# Reading a nanobody interface, mutation by mutation

The target is a bacterial DUF1653 domain-containing protein, and the binder is a nanobody.

Target sequence: MTEPTPAPATPPAPPEPGIYRHFKGALYEVVGTGRHSETEEPLVFYRKLYDDYSFWVRPLADFVAHVTRGEHDGPRFTRLH

Starting design: QVQLVESGGGLAKPGGSLRLSCVATGTVSSSDNMGWYRQAPGKDRELVAEIAGLGIIDYADSVKGRFTISRDDAKNAVYLQMSDLKSEDTAVYYCNIRRFTETRGILSSEEYWGQGTRVTVSS

Co-folded model of the target and the binder:
């Protein structure tokens, strides 16, 4: 006899495309979101606006996370526009 | 080492204009963030305007439409054109350069500040 599996938690809303500031100060352009083709994990596509300007991917849950680090206690990324 | 020298501050009347300049010595890259911060007496320093790599610009809400930031990478310079000045713009203005790098997922930065230039807006 097995108990019903609870429904999965609602995933966080995708971040809007735009310019974001990481809590350490660096700027990024969020281009969009997608899902991993095998795991369906939601991912955020973004570009560094510094050093080599490369494109990167990060799990959506990690991108929208709240962070407590040093004196910072707030969002990892904050949308500027 | 990077050293920053601001100029162009002074006294202005409300509605007037000033142009701030900041020239850097040393190695500066077009991928470095360049910007202006200000500090009024008794207040915390706040961002006024910043240019990141690829020409991406961020303005504080209080200055949007009145101030324009620009950079000249050939001269290692950043500028702030201030128009429609208001008394609340009175502050010491600081030039800032911030260089970000990411190595093996670790974001680090180097940060440089100028000595400041005073802007006073009074009737």
């Amino acid at each position: 006899m097995t108990e019903p599996t609870p429904a999965p938690a609602t995933p966080p809303a995708p971040p809007e495309p735009g310019i974001y500031r990481h809590f350490k100060g660096a700027l990024y352009e969020v281009v969009g979101t997608g899902r991993h083709s095998e795991t369906e994990e939601p991912l955020v596509f973004y570009r560094k606006l510094y050093d080599d300007y490369s494109f990167w991917v990060r799990p959506l849950a990690d991108f929208v996370a709240h962070v407590t680090r040093g004196e910072h206690d707030g969002p990892r990324f904050t949308r500027l526009h | 080492q990077v050293q920053l020298v601001e100029s162009g501050g002074g006294l202005a009347k409300p509605g007037g204009s000033l142009r701030l300049s900041c020239v850097a010595t040393g190695t500066v890259s077009s991928s470095d963030n360049m910007g202006w911060y200000r500090q009024a007496p008794g207040k915390d320093r706040e961002l006024v305007a910043e240019i990141a790599g690829l020409g991406i610009i961020d303005y504080a809400d209080s200055v949007k439409g009145r101030f324009t930031i620009s950079r000249d990478d050939a001269k290692n310079a950043v500028y702030l054109q201030m128009s429609d000045l208001k008394s609340e713009d009175t502050a010491v203005y600081y030039c800032n350069i911030r260089r970000f790098t990411e190595t093996r997922g670790i974001l680090s930065s180097e940060e440089y500040w100028g000595q400041g230039t005073r802007v006073t807006v009074s009737s």

Residues are numbered sequentially along each chain, without an antibody numbering scheme. Structures and binding changes are computed, not measured, and reflect how a structure predictor rates each variant's interface.

The binder's CDR2 lies against target strand residues I19, R21, L27, L80 and H81, with its E50 and D58 forming salt bridges to R21. CDR1 meets the target's Y50–Y53 loop, while CDR3 covers target H22, K24–A26 and Y50. All mutations are in the binder, and the starting design is our first lead.

## Step 1: I57L/L107V

I57 makes a backbone hydrogen bond with target H81. L107 rests against target H22, K24, A26 and Y50, with a backbone bond to K24.

Predicted affinity is about unchanged, so the lead stays. Both backbone bonds survive. The shorter valine no longer reaches A26 or Y50, apparently at little cost.

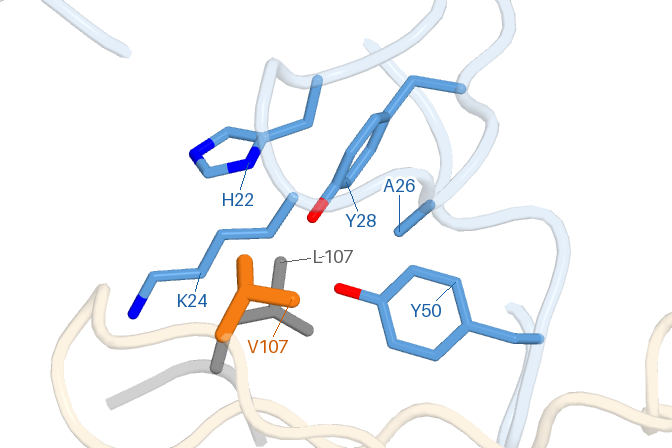
L107V near target H22, K24, A26 and Y50, with the old side chain gray, the new one orange and target residues blue. Dashes in these pictures mark polar contacts in a single prediction; the discussion ignores those that don't recur across predictions.

## Step 2: N33Q/E102L

N33 grazes target G25, L27 and L49, and E102 hydrogen-bonds to target Y50.

The variant scores far below the lead and cannot be placed reliably. Leucine cannot make glutamate's side-chain bond, but either mutation could be responsible.

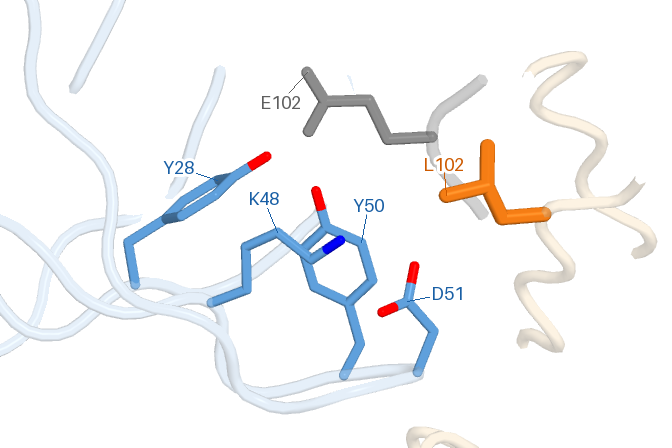
E102L overlaid on the lead's pose, near target K48, Y50 and D51.

## Step 3: S30W/F100E

S30 only brushes target Y53, whereas F100 lies against target G25, A26 and Y50.

Predicted affinity is far lower, with no dependable pose. Putting a charge where an aromatic ring sat is plausibly costly, as is the bulk of tryptophan.

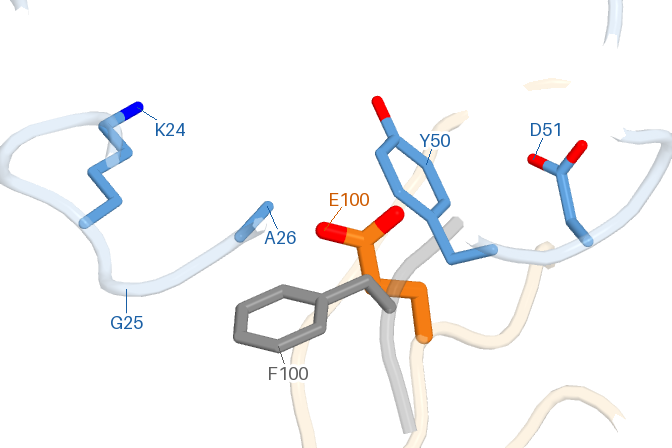
F100E overlaid on the lead's pose, near target G25, A26 and Y50.

## Step 4: I57T/E102K

I57 has its backbone bond with target H81, and E102 its hydrogen bond to target Y50.

This pair scores above the lead and replaces it. T57 keeps its bond. K102 lies along target K48, Y50 and W56 and makes a backbone bond with target D51. That broader contact may outweigh the nearby positive charge of target R58 and the loss of backbone bonds from G53 to target L49 and L107 to target K24.

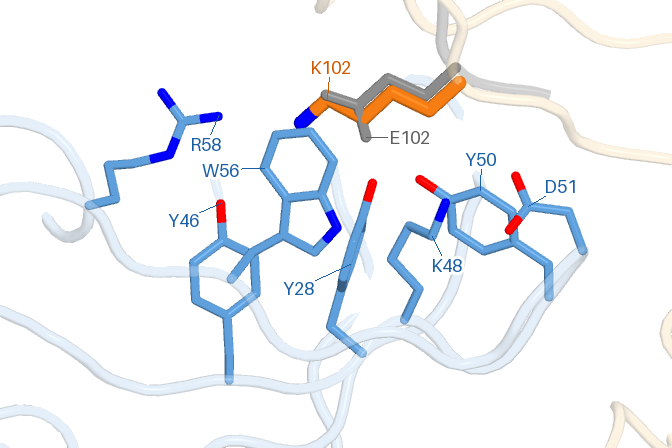
E102K among target K48, Y50, D51, W56 and R58.

## Step 5: I56V/T57S

I56 sits against target I19 and L49, while T57 bonds through the backbone with target H81.

Predicted affinity is higher, giving a new lead. The smaller residues keep these contacts, G53 regains its bond to target L49, and E50 and A52 settle against target L27. Less bulk may let CDR2 seat more closely.

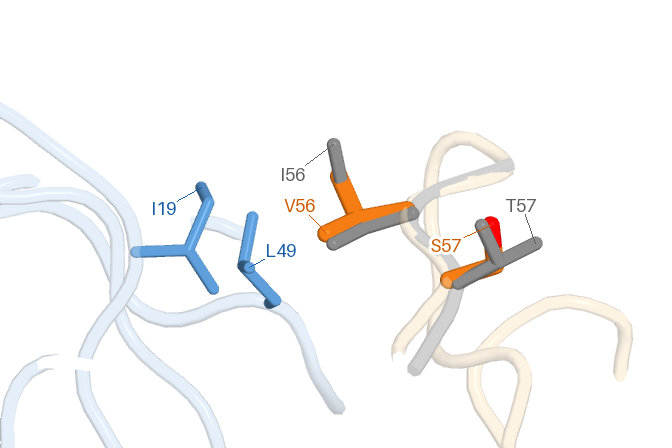
I56V/T57S with target I19 and L49.

## Step 6: S30E/E50F/F100L/L107M

S30 skims target Y53, and E50 pairs with target R21 and touches L27. F100 and L107 together cover the target's H22, K24–A26 and Y50.

The result scores far below the lead, and its placement is uncertain. Removing a salt bridge while reshaping hydrophobic contacts may be too much at once.

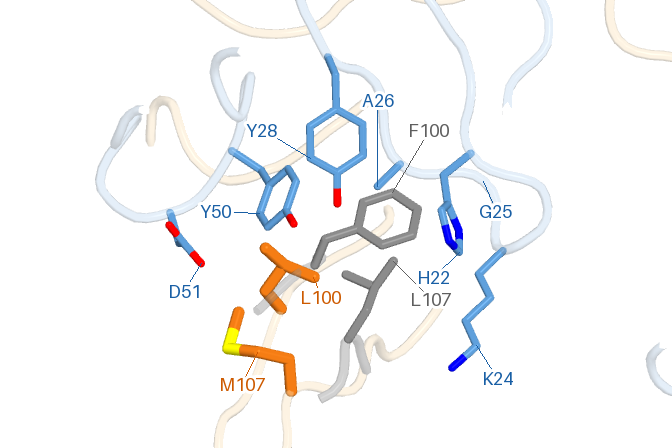
L107M and F100L overlaid on the lead's pose, near target H22, A26 and Y50.

## Step 7: S30R/V56I/S57I/K102E

S30 is close to target Y53, V56 meets target I19 and L49, and S57 bonds with target H81. K102 contacts target K48, Y50, D51 and W56.

Predicted affinity is far lower. E102 retains only a bond to Y50, I57 has no consistent contact, and G53 loses its bond to L49. Apart from R30, which still just grazes Y53, this is the starting sequence, so undoing the earlier gains probably contributes.

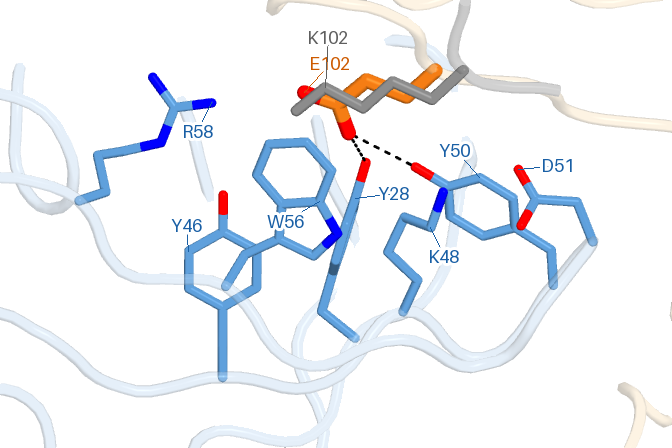
K102E among target K48, Y50, D51 and W56.

## Step 8: S31G/E50L

S31 nestles against target Y50, D51 and Y53. E50 contacts target R21 and L27.

The variant scores below the lead. G31 and S30 gain hydrogen bonds to Y53, but L50 hardly reaches L27 and cannot pair with R21. Those new bonds seem not to repay the lost packing and salt bridge.

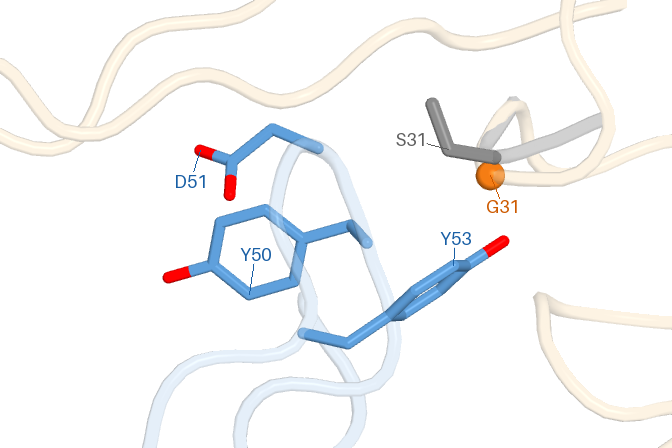
S31G beside target Y50, D51 and Y53.

## Step 9: N33S/D58N

N33 lightly touches target L27. The binder's D58 forms a salt bridge with target R21 and lies against L80 and H81.

Predicted affinity is far lower, and no reliable pose emerges. One mutation shortens a side chain and the other removes a charge; this pair cannot separate their effects.

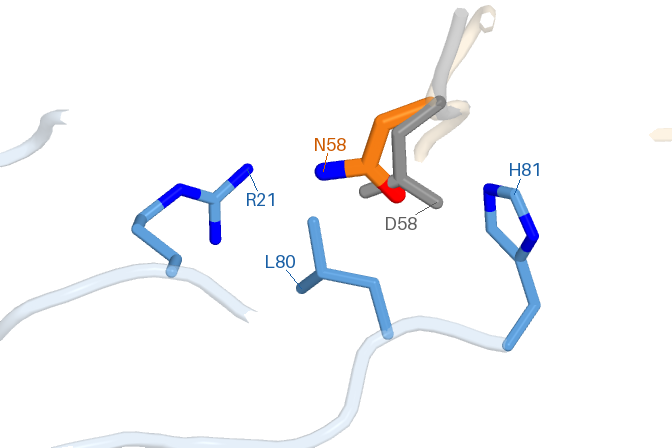
D58N overlaid on the lead's pose, near target R21, L80 and H81.

## Step 10: L54F/L107K

L54 leans on target Y53, and L107 on target H22, K24, A26 and Y50.

With no trustworthy placement, the pair scores far below the lead. Phenylalanine may fit poorly, and lysine brings a charge to a spot that leucine filled.

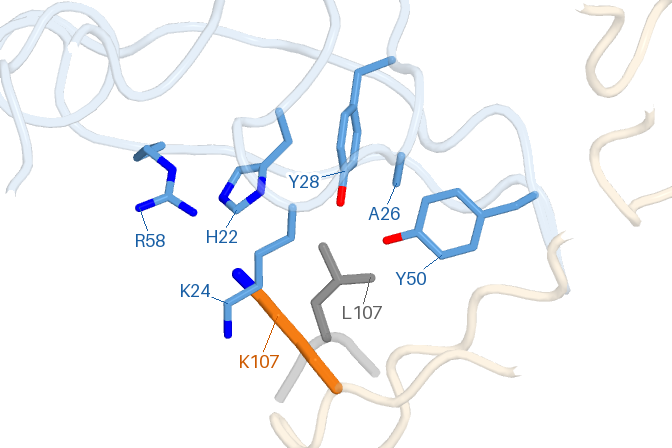
L107K with target H22, K24, A26 and Y50.

## Step 11: N33Q/R98A/T103G/I106P

N33 just reaches target L27, and R98 hydrogen-bonds to the backbone of target K24. T103 and I106 have no consistent target contact.

Predicted affinity is higher, and this becomes the lead. The longer Q33 bonds to the backbone of target G25 and L27 and rests against L27. A98 gives up its bond, G103 brushes target W56, and P106 stays clear. K102 gains a backbone bond with target K48 and is no longer close to target R58.

Glutamine's reach and a reshaped CDR3 may both help. Since Q33 is accommodated here, E102L becomes the likelier problem in step 2.

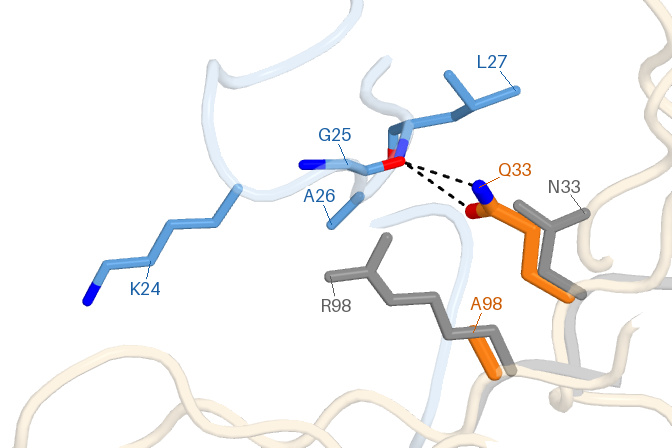
N33Q and R98A near target K24, G25, A26 and L27.

## Step 12: G53P/D58P

G53 bonds backbone to backbone with target L49, and D58 contacts target R21, L80 and H81.

This variant scores far below the lead. P53 touches target L49 and Y53, and P58 touches target L27 and L80, but the backbone bond and salt bridge disappear. Proline has neither an amide hydrogen nor a charge, and its rigidity may explain why neighboring CDR2 contacts also go.

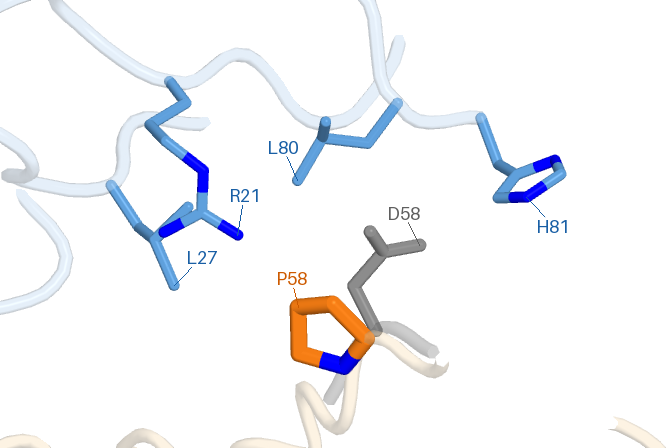
D58P among target R21, L27, L80 and H81.

## Step 13: S29K/S57T

S29 makes no regular target contact, while S57 has its backbone bond with target H81.

The variant scores about level with the lead, which stays. K29 remains off the interface and T57 keeps the bond, hinting that I56V mattered more in step 5.

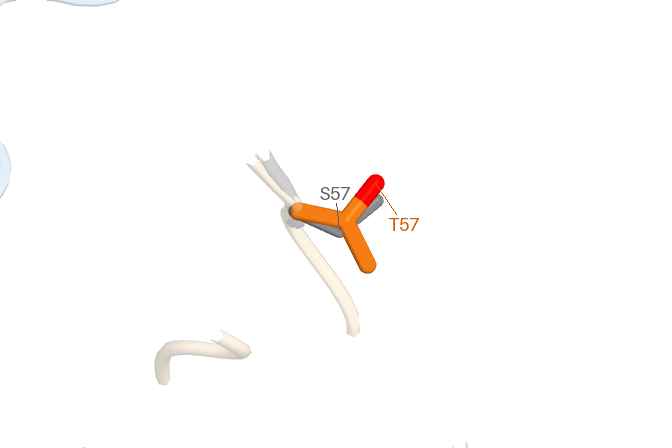
Close-up of S57T, with no target residue near enough to draw.

## Step 14: A52T/D58N

A52 touches target L27, and D58 contacts target R21, L80 and H81.

Predicted affinity is essentially the same, and the lead is kept. N58 retains only L80, and G53 loses its backbone bond, while T52 adds contact with target L49, perhaps compensating. D58's salt bridge is thus dispensable in this setting, so step 9 may reflect N33S or the earlier background.

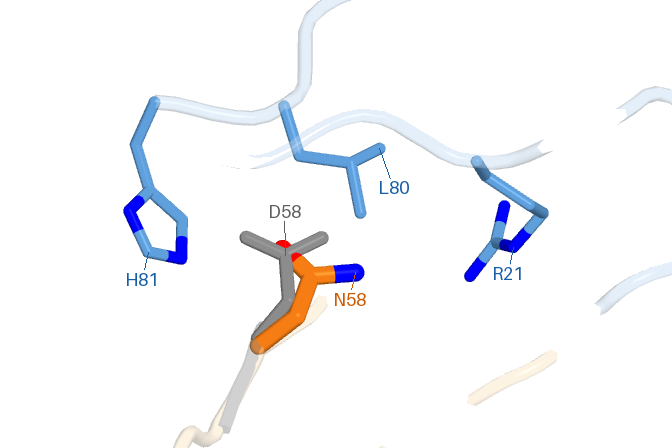
D58N near target R21, L80 and H81.

## Step 15: L54Y/S57R

L54 lies against target Y53, and S57 bonds with target H81.

Predicted affinity is lower. Y54 keeps Y53 and adds packing and a hydrogen bond with target R47. R57 keeps its bond, though D58 slips off H81. These contacts do not readily explain the drop.

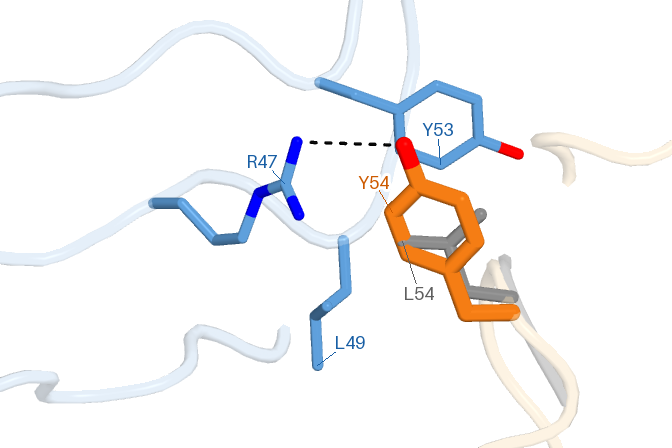
L54Y near target R47, L49 and Y53.

## Step 16: A52D/L54F

A52 rests on target L27, and L54 on target Y53.

The pair scores far below the lead, without a credible pose. Aspartate beside a hydrophobic leucine is probably unfavorable, and L54F is also suspect, having accompanied the same result in step 10.

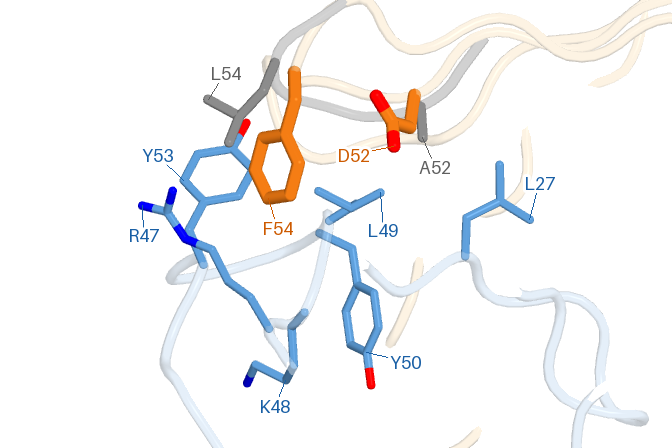
L54F and A52D overlaid on the lead's pose, near target L27, L49 and Y53.

## Step 17: D58S/L107K

D58 pairs with target R21 and touches L80 and H81. L107 covers target H22, K24, A26 and Y50, with a backbone bond to K24.

Predicted affinity is lower. S58 keeps only L80, and K107 leaves the interface. P106 moves against target H22, A26 and Y28, but K102 loses its hold on target Y50. Proline seems to replace leucine's packing only in part.

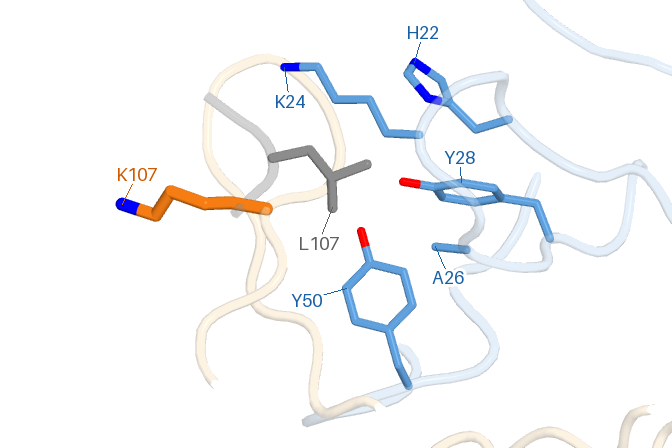
L107K near target H22, K24, A26, Y28 and Y50.

## What the target wants

The best design is the step 11 lead, N33Q/I56V/I57S/R98A/E102K/T103G/I106P relative to the start. Its predicted affinity is far higher than the starting design's, and its interface is modelled with confidence.

Final design: QVQLVESGGGLAKPGGSLRLSCVATGTVSSSDQMGWYRQAPGKDRELVAEIAGLGVSDYADSVKGRFTISRDDAKNAVYLQMSDLKSEDTAVYYCNIARFTKGRGPLSSEEYWGQGTRVTVSS

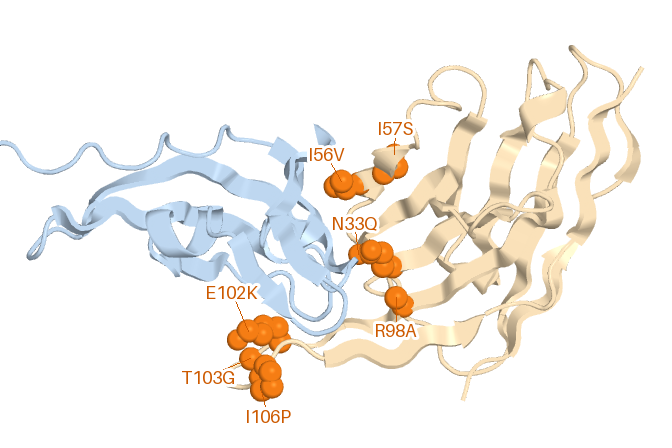
The final complex, target pale blue and binder pale orange, with side chains that differ from the start as orange spheres.

Most mutations came in groups, so individual preferences are inferences. In CDR1, the predictions favor S31 against the target's Y50–Y53 loop and Q33 reaching the backbone of target G25 and L27.

In CDR2, they favor acidic E50 and D58 facing target R21, although D58 can be traded in some settings. Compact residues suit the rest: alanine or threonine at 52 beside target L27, G53 bonding to target L49, V56 against target I19 and L49, and serine or threonine at 57 by target H81.

In CDR3, they favor aromatic F100 over target G25, A26 and Y50, long K102 along target K48–D51, and an aliphatic residue at 107 by target H22 and K24.

The predictions argue against new charges at binder positions 52, 100 and 107, hydrophobic replacements for E50, aromatic rings at 54, and prolines at 53 and 58 together.